Student: The target is a bacterial UPF0033 domain-containing protein, possibly just one domain of it: MDIRAHVCPMTWVRVKLALERVDSGALLEVLLRGDEPLRNIPRSAAGEGHELVSSGPGHADGEHRLVLRKKR

The starting design is a 90-residue minibinder: SMLQRKINRIMARILQKFLEAGEKAKEVADELEEEGREEIEKAAHPEPGMSEEEAREMAQNFIDLLGDILDYLKDNPHKAEDFKKIFEAN

Predicted structure:
């Protein structure tokens, strides 16, 4: 999912809505932009019991790609 | 920003009304969405350092988000508190 156009707290709320719609253990890929969501999304997901599976650069400078796993 | 915090309070208030509606929440969700939209539109004025276009875009993004949250909550009303707390914390 792509949240590059969103700002706090909308970024986390959009990811949370997506996580609610998938099965336990499913993977969710998140494309984001900026340092705030790069810190906030993994922290907020971990706070709800989800796992950060991977984190890496996105397509352009300032962009990042995360993979989250929905809690069991 | 002050506009984001103002909109966050509107979002939290709408979600509180959803919680207070209890068993009627699904029936009133569309009315709550319209109420939230009107309040966000009224609040959407630029602050110093923000253009009118930036304020309008932010408002529209939150209005769209409110609709998506309330649509989800129609079938998952027990989750409303989770979303309210996110807006209250910001």

What does the site look like?

Tutor: The interfaces are computer models, and the effects on binding are predicted from them, not measured. The target offers a hydrophobic patch of P9, M10, W12, V13 and L17, bordered by the charged R14, K16 and E20. The binder covers it mainly with F62, L65, I69 and Y72 from helix 3 and F83, I86 and F87 from helix 4. Binder residues D68, K79 and D82 form salt bridges with target R14, E20 and K16, respectively.

Student: Taking the best design so far as the baseline, what does I69→V/F83→K do?

Tutor: Predicted affinity is far lower, so the baseline stays. The shorter V69 only grazes target V13 and L17. F83 covered target V13, K16 and L17, whereas lysine puts a positive charge beside K16 and pairs with E20, which loses its bridge to binder K79. Lost hydrophobic cover probably hurts, though the two mutations aren't separated here.

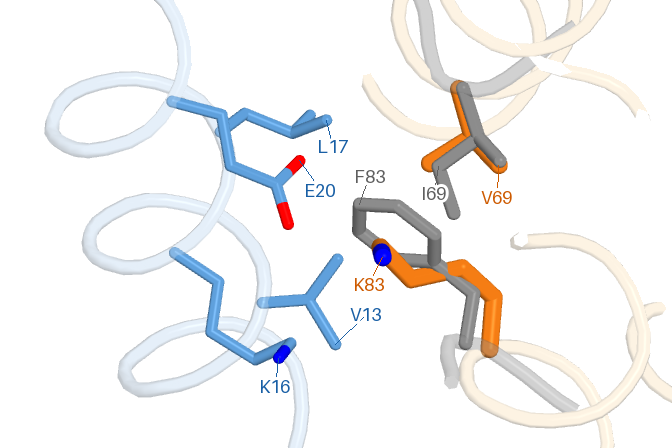
F83→K and I69→V near target V13, K16, L17 and E20, with old side chains gray, new ones orange and target residues blue. Only one of the repeated predictions is pictured each time, with dashes for its possible hydrogen bonds; the discussion ignores those that don't recur across predictions.

Student: What about F62→Y?

Tutor: Predicted affinity is higher, and this becomes the baseline. Either ring rests against target M10, and neighboring binder N61 now also touches target H6. Tyrosine may preserve the packing while its hydroxyl suits the edge of the patch.

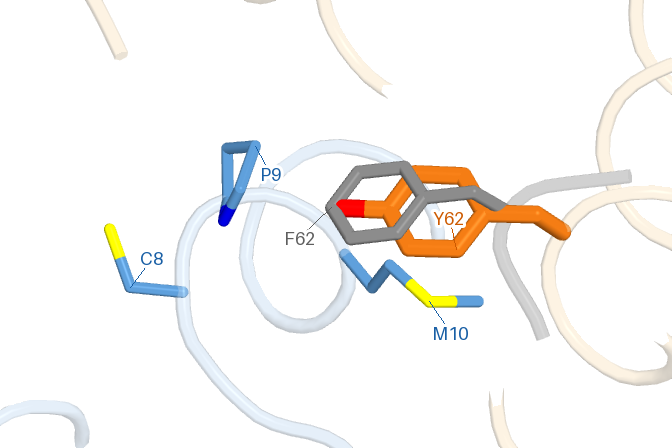
F62→Y beside target C8, P9 and M10.

Student: And I86→M, in helix 4?

Tutor: This design has much lower predicted affinity. Both side chains contact target W12, V13 and K16, so the contacts don't explain it. Perhaps the stiffer, branched isoleucine fits there better than flexible methionine.

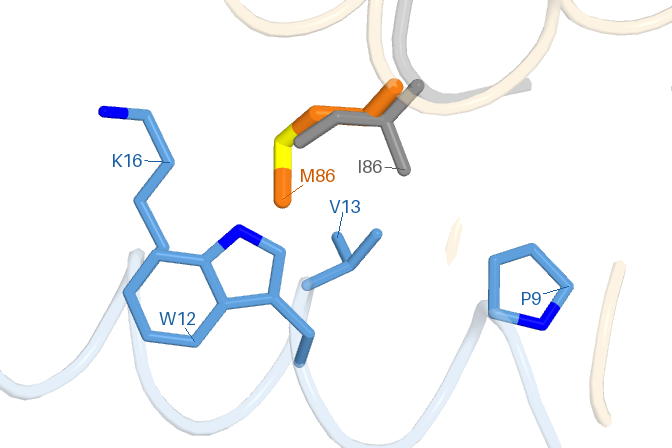
I86→M among target P9, W12, V13 and K16.

Student: How does Y62→V/F87→V fare?

Tutor: It lowers predicted affinity. V62 still reaches target M10, but V87 loses the ring's hold on target P9 and V13. Binder N61 also leaves M10, and binder D82 loses its salt bridge. Valine may be too short, though neither mutation can be blamed alone.

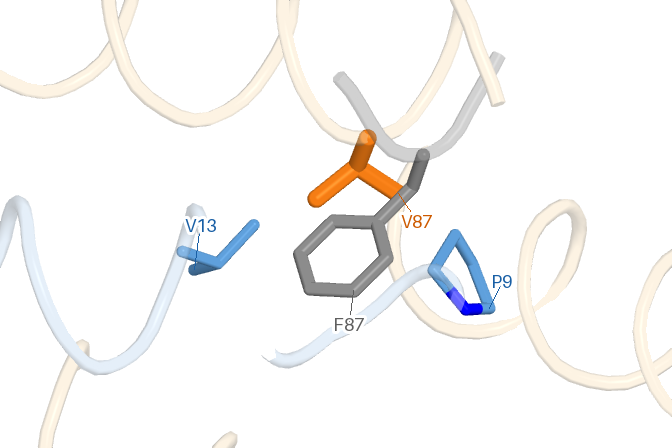
F87→V opposite target P9 and V13.

Student: What happens with I86→L?

Tutor: Predicted affinity comes out lower. Leucine keeps target W12, V13 and K16 as partners, but binder I69 loses target V13 and binder N90 loses target P9. Moving the branch point apparently disturbs the surrounding packing.

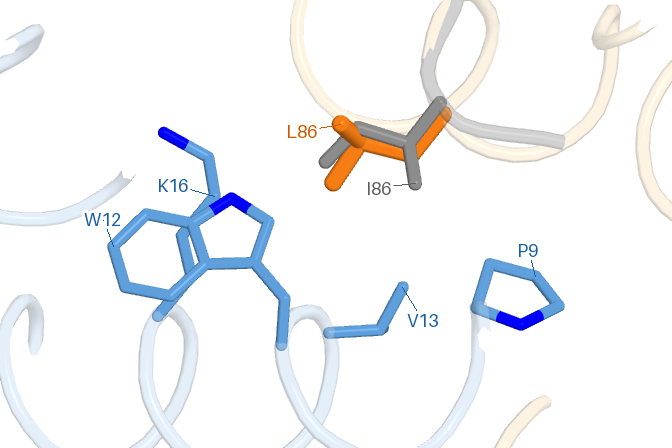
I86→L with target P9, W12, V13 and K16.

Student: And I69→M, in helix 3?

Tutor: Predicted affinity is about the same, so isoleucine stays. It sits against target V13, while methionine only brushes V13 and L17. That suggests close packing here contributes little.

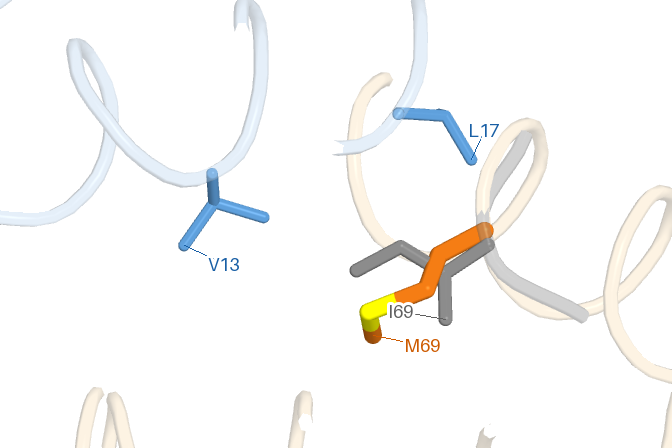
I69→M near target V13 and L17.

Student: What does F83→Y give?

Tutor: Higher predicted affinity, so Y83 joins Y62 in the baseline. Tyrosine covers target V13, K16 and L17 just as phenylalanine did, leaving the gain unexplained by contacts. Its hydroxyl may suit the charged border while the ring shields the hydrophobic surface.

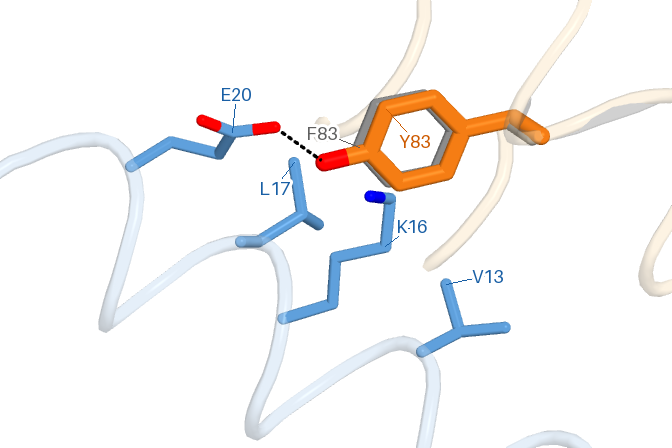
F83→Y against target V13, K16, L17 and E20.

Student: How about D82→S/I86→Y?

Tutor: Predicted affinity is lower for the pair. Serine replaces the salt bridge to target K16 with a hydrogen bond. Y86 keeps target W12 and V13, trades K16 for P9 and hydrogen-bonds to target N40, while binder N8 and F87 both lose P9. Crowding by the ring or the missing charge pair could be responsible.

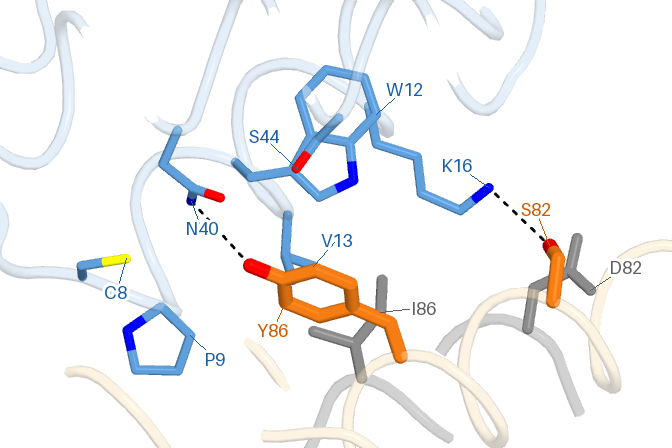
I86→Y and D82→S with target residues including P9, W12, V13, K16 and N40.

Student: And D68→F/Y83→I?

Tutor: Predicted affinity is far lower. F68 gives up the salt bridge to target R14 and leans on target L17 and R21. I83 scarcely reaches the three residues the ring covered, and binder D82 loses its bridge to target K16. The new contacts seem a poor exchange for these combined losses.

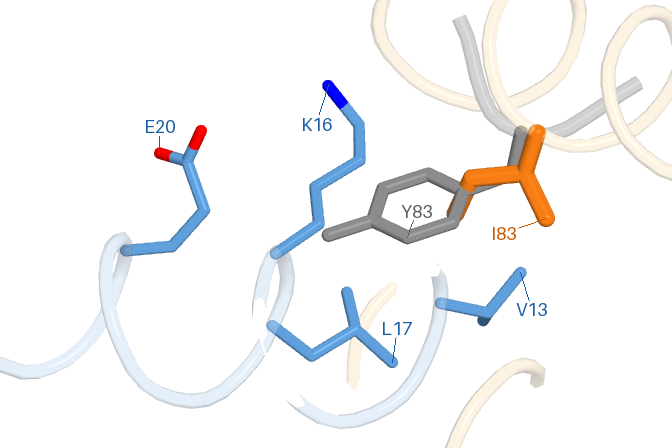
Y83→I near target V13, K16, L17 and E20.

Student: What does F87→Y do?

Tutor: It gives lower predicted affinity. Both rings lie on target P9 and V13, so no lost contact accounts for it. A hydroxyl may be costly in this nonpolar spot, shedding water without finding a partner.

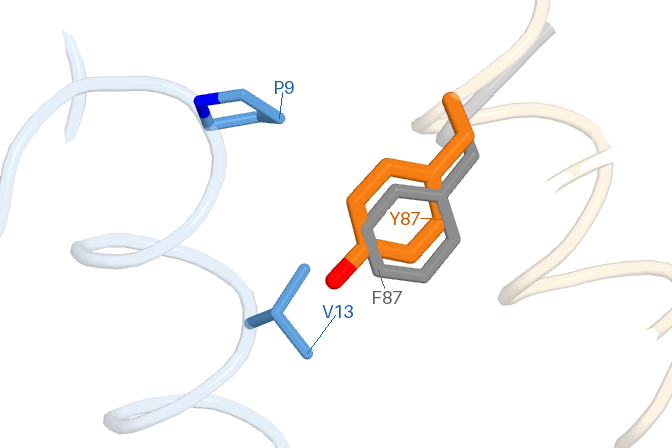
F87→Y beside target P9 and V13.

Student: What about L65→Y?

Tutor: Here predicted affinity is much lower. Leucine nestles among target M10, V13 and R14. Tyrosine keeps M10 and R14 and hydrogen-bonds to target H6, but leaves V13. M10 also gains binder F87 and loses binder N61. The ring is probably too large for this central position, and a new hydrogen bond doesn't compensate.

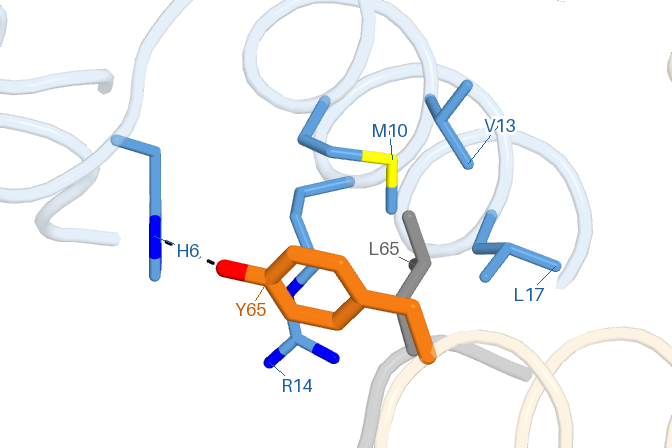
L65→Y among target H6, M10, V13, R14 and L17.

Student: How does I7→G/D82→E compare?

Tutor: Its predicted affinity is higher, and both mutations enter the baseline. Binder position 7 has no stable target contact either way. E82 keeps the salt bridge to target K16, despite lying near the negative target E20 and E48. Binder Q4 and M58 now touch target V7, and binder K79 sits near the like-charged K16. Glutamate's reach or a small shift of the binder could help, but the credit can't be divided.

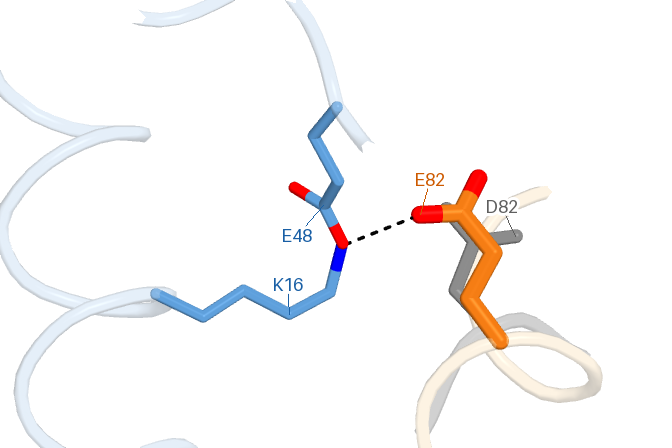
D82→E with target K16 and E48.

Student: And I86→N?

Tutor: Predicted affinity is lower. In this baseline, isoleucine touches target P9, W12, V13 and K16. Asparagine hydrogen-bonds to W12 but packs only against V13, and binder N90 loses P9. A polar amide seems a poor substitute for broad hydrophobic cover.

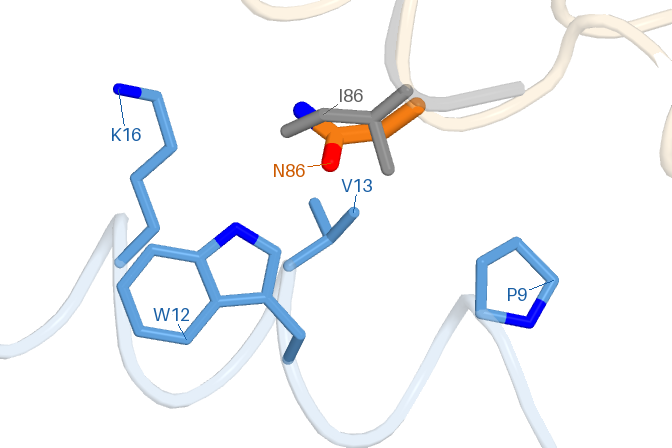
I86→N near target P9, W12, V13 and K16.

Student: What comes of Y83→Q?

Tutor: Far lower predicted affinity. Glutamine merely skims target V13 and K16 and loses L17, and the bridge from binder K79 to target E20 disappears. Binder E82 and N90 pick up contacts with target K16 and C8, but these apparently can't replace the ring.

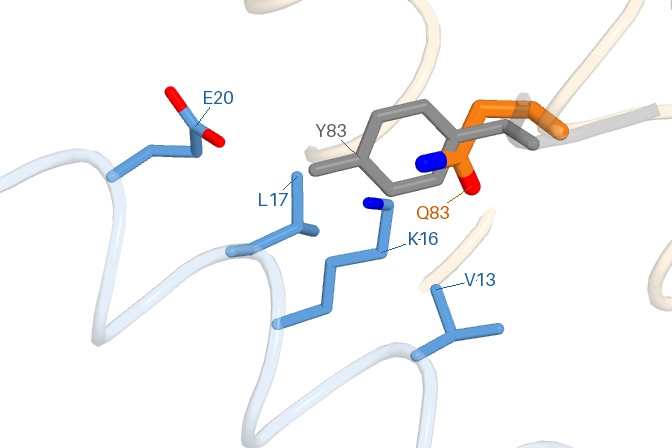
Y83→Q opposite target V13, K16, L17 and E20.

Student: What about N8→L, in helix 1?

Tutor: That lowers predicted affinity. Either residue touches target P9, but binder Q4 and M58 lose target V7 and binder I86 loses P9, while binder Y72 gains target R21. Leucine may nudge the binder away from the target's loop.

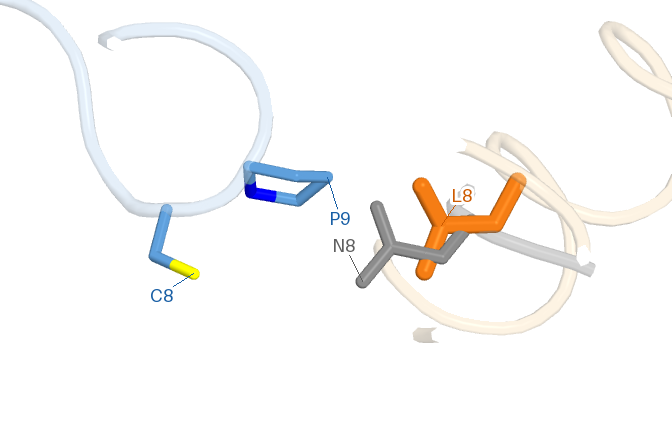
N8→L beside target C8 and P9.

Student: And Y83→Q/N90→L?

Tutor: Predicted affinity is much lower. In the baseline, Y83 covers target V13, K16 and L17, and N90 touches target P9. This design has no reliably modelled placement, so its contacts can't be described. Y83→Q was already very costly alone, leaving the effect of N90→L unknown.

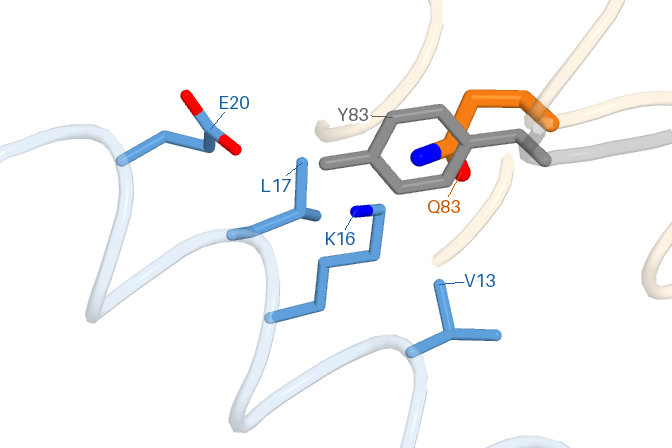
Y83→Q with target V13, K16, L17 and E20.

Student: How does L65→M do?

Tutor: Predicted affinity is essentially unchanged, and leucine stays. Methionine keeps target M10 and V13 but loses R14, and binder M58 leaves target V7. Unlike tyrosine, it retains V13, which may be why it is tolerated.

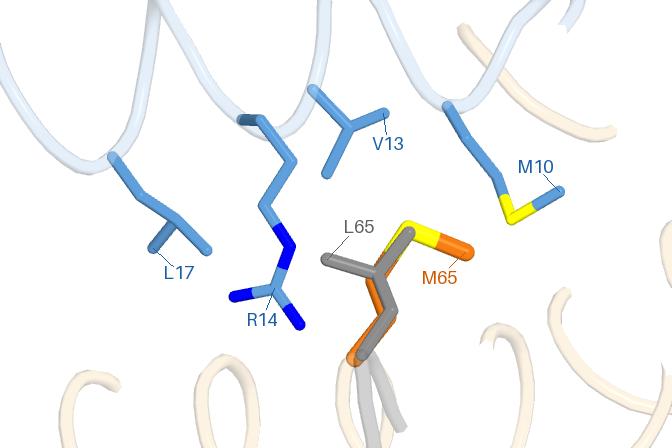
L65→M among target M10, V13, R14 and L17.

Student: What about E33→P?

Tutor: There is no clear change in predicted affinity, so it isn't kept. Neither residue makes a lasting target contact from helix 2. Proline can disrupt helices, though, so this is no assurance about folding stability.

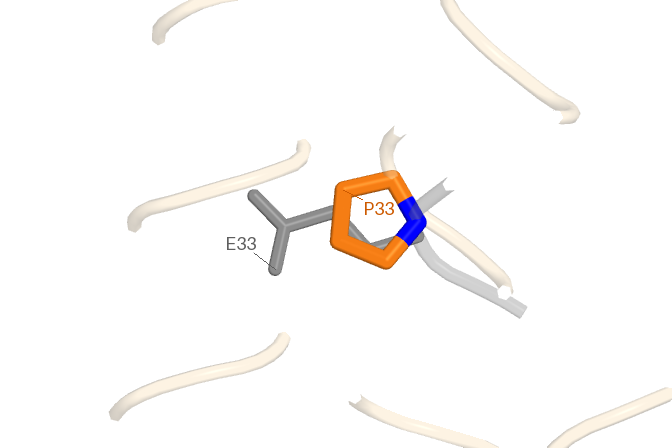
E33→P, with no target residue close enough to be drawn.

Student: And F87→Y on the current baseline?

Tutor: Predicted affinity is again lower, with either ring still against target P9 and V13. The contacts offer no explanation, but the same result on two baselines supports the idea that the hydroxyl is unwelcome here.

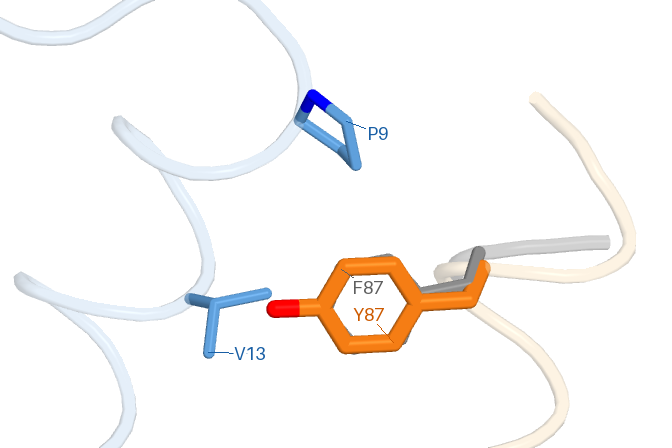
F87→Y against target P9 and V13.

Student: Which design is best overall?

Tutor: The one carrying I7→G/F62→Y/D82→E/F83→Y. Its predicted affinity is far higher than the starting design's, and its interface is modelled with confidence. Its sequence is: SMLQRKGNRIMARILQKFLEAGEKAKEVADELEEEGREEIEKAAHPEPGMSEEEAREMAQNYIDLLGDILDYLKDNPHKAEEYKKIFEAN

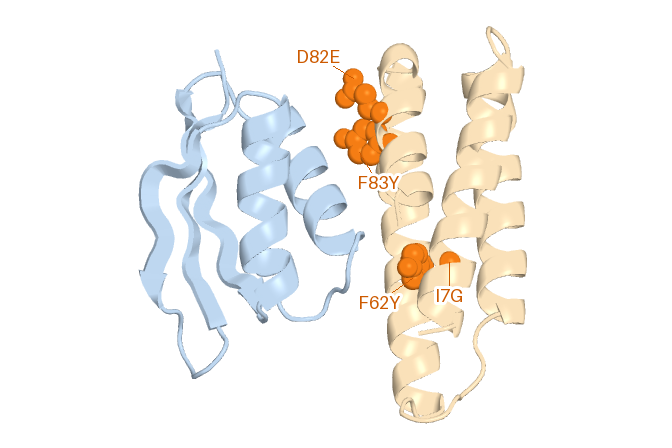
The whole final complex, with the target pale blue, the binder pale orange and side chains that differ from the start as orange spheres.

Student: So what does this target want from a binder?

Tutor: The predictions favor closely fitted hydrophobic cover around target V13, carried by binder positions 65, 83, 86 and 87. Position 65 suits leucine or methionine. Position 83 favors an aromatic ring, preferably tyrosine, while 87 prefers phenylalanine. At 86, isoleucine beats every replacement tried, even leucine. Tyrosine is also favored at 62, beside target M10.

Around that core, the best design pairs binder D68, K79 and E82 with target R14, E20 and K16, and hydrogen-bonds binder Q4 to the target C8 backbone and binder Y72 to target E20, though none of these is tested alone.

The predictions argue against removing the ring at 83, putting tyrosine at 65 or 87, placing leucine at 8, or trading central packing for a hydrogen bond.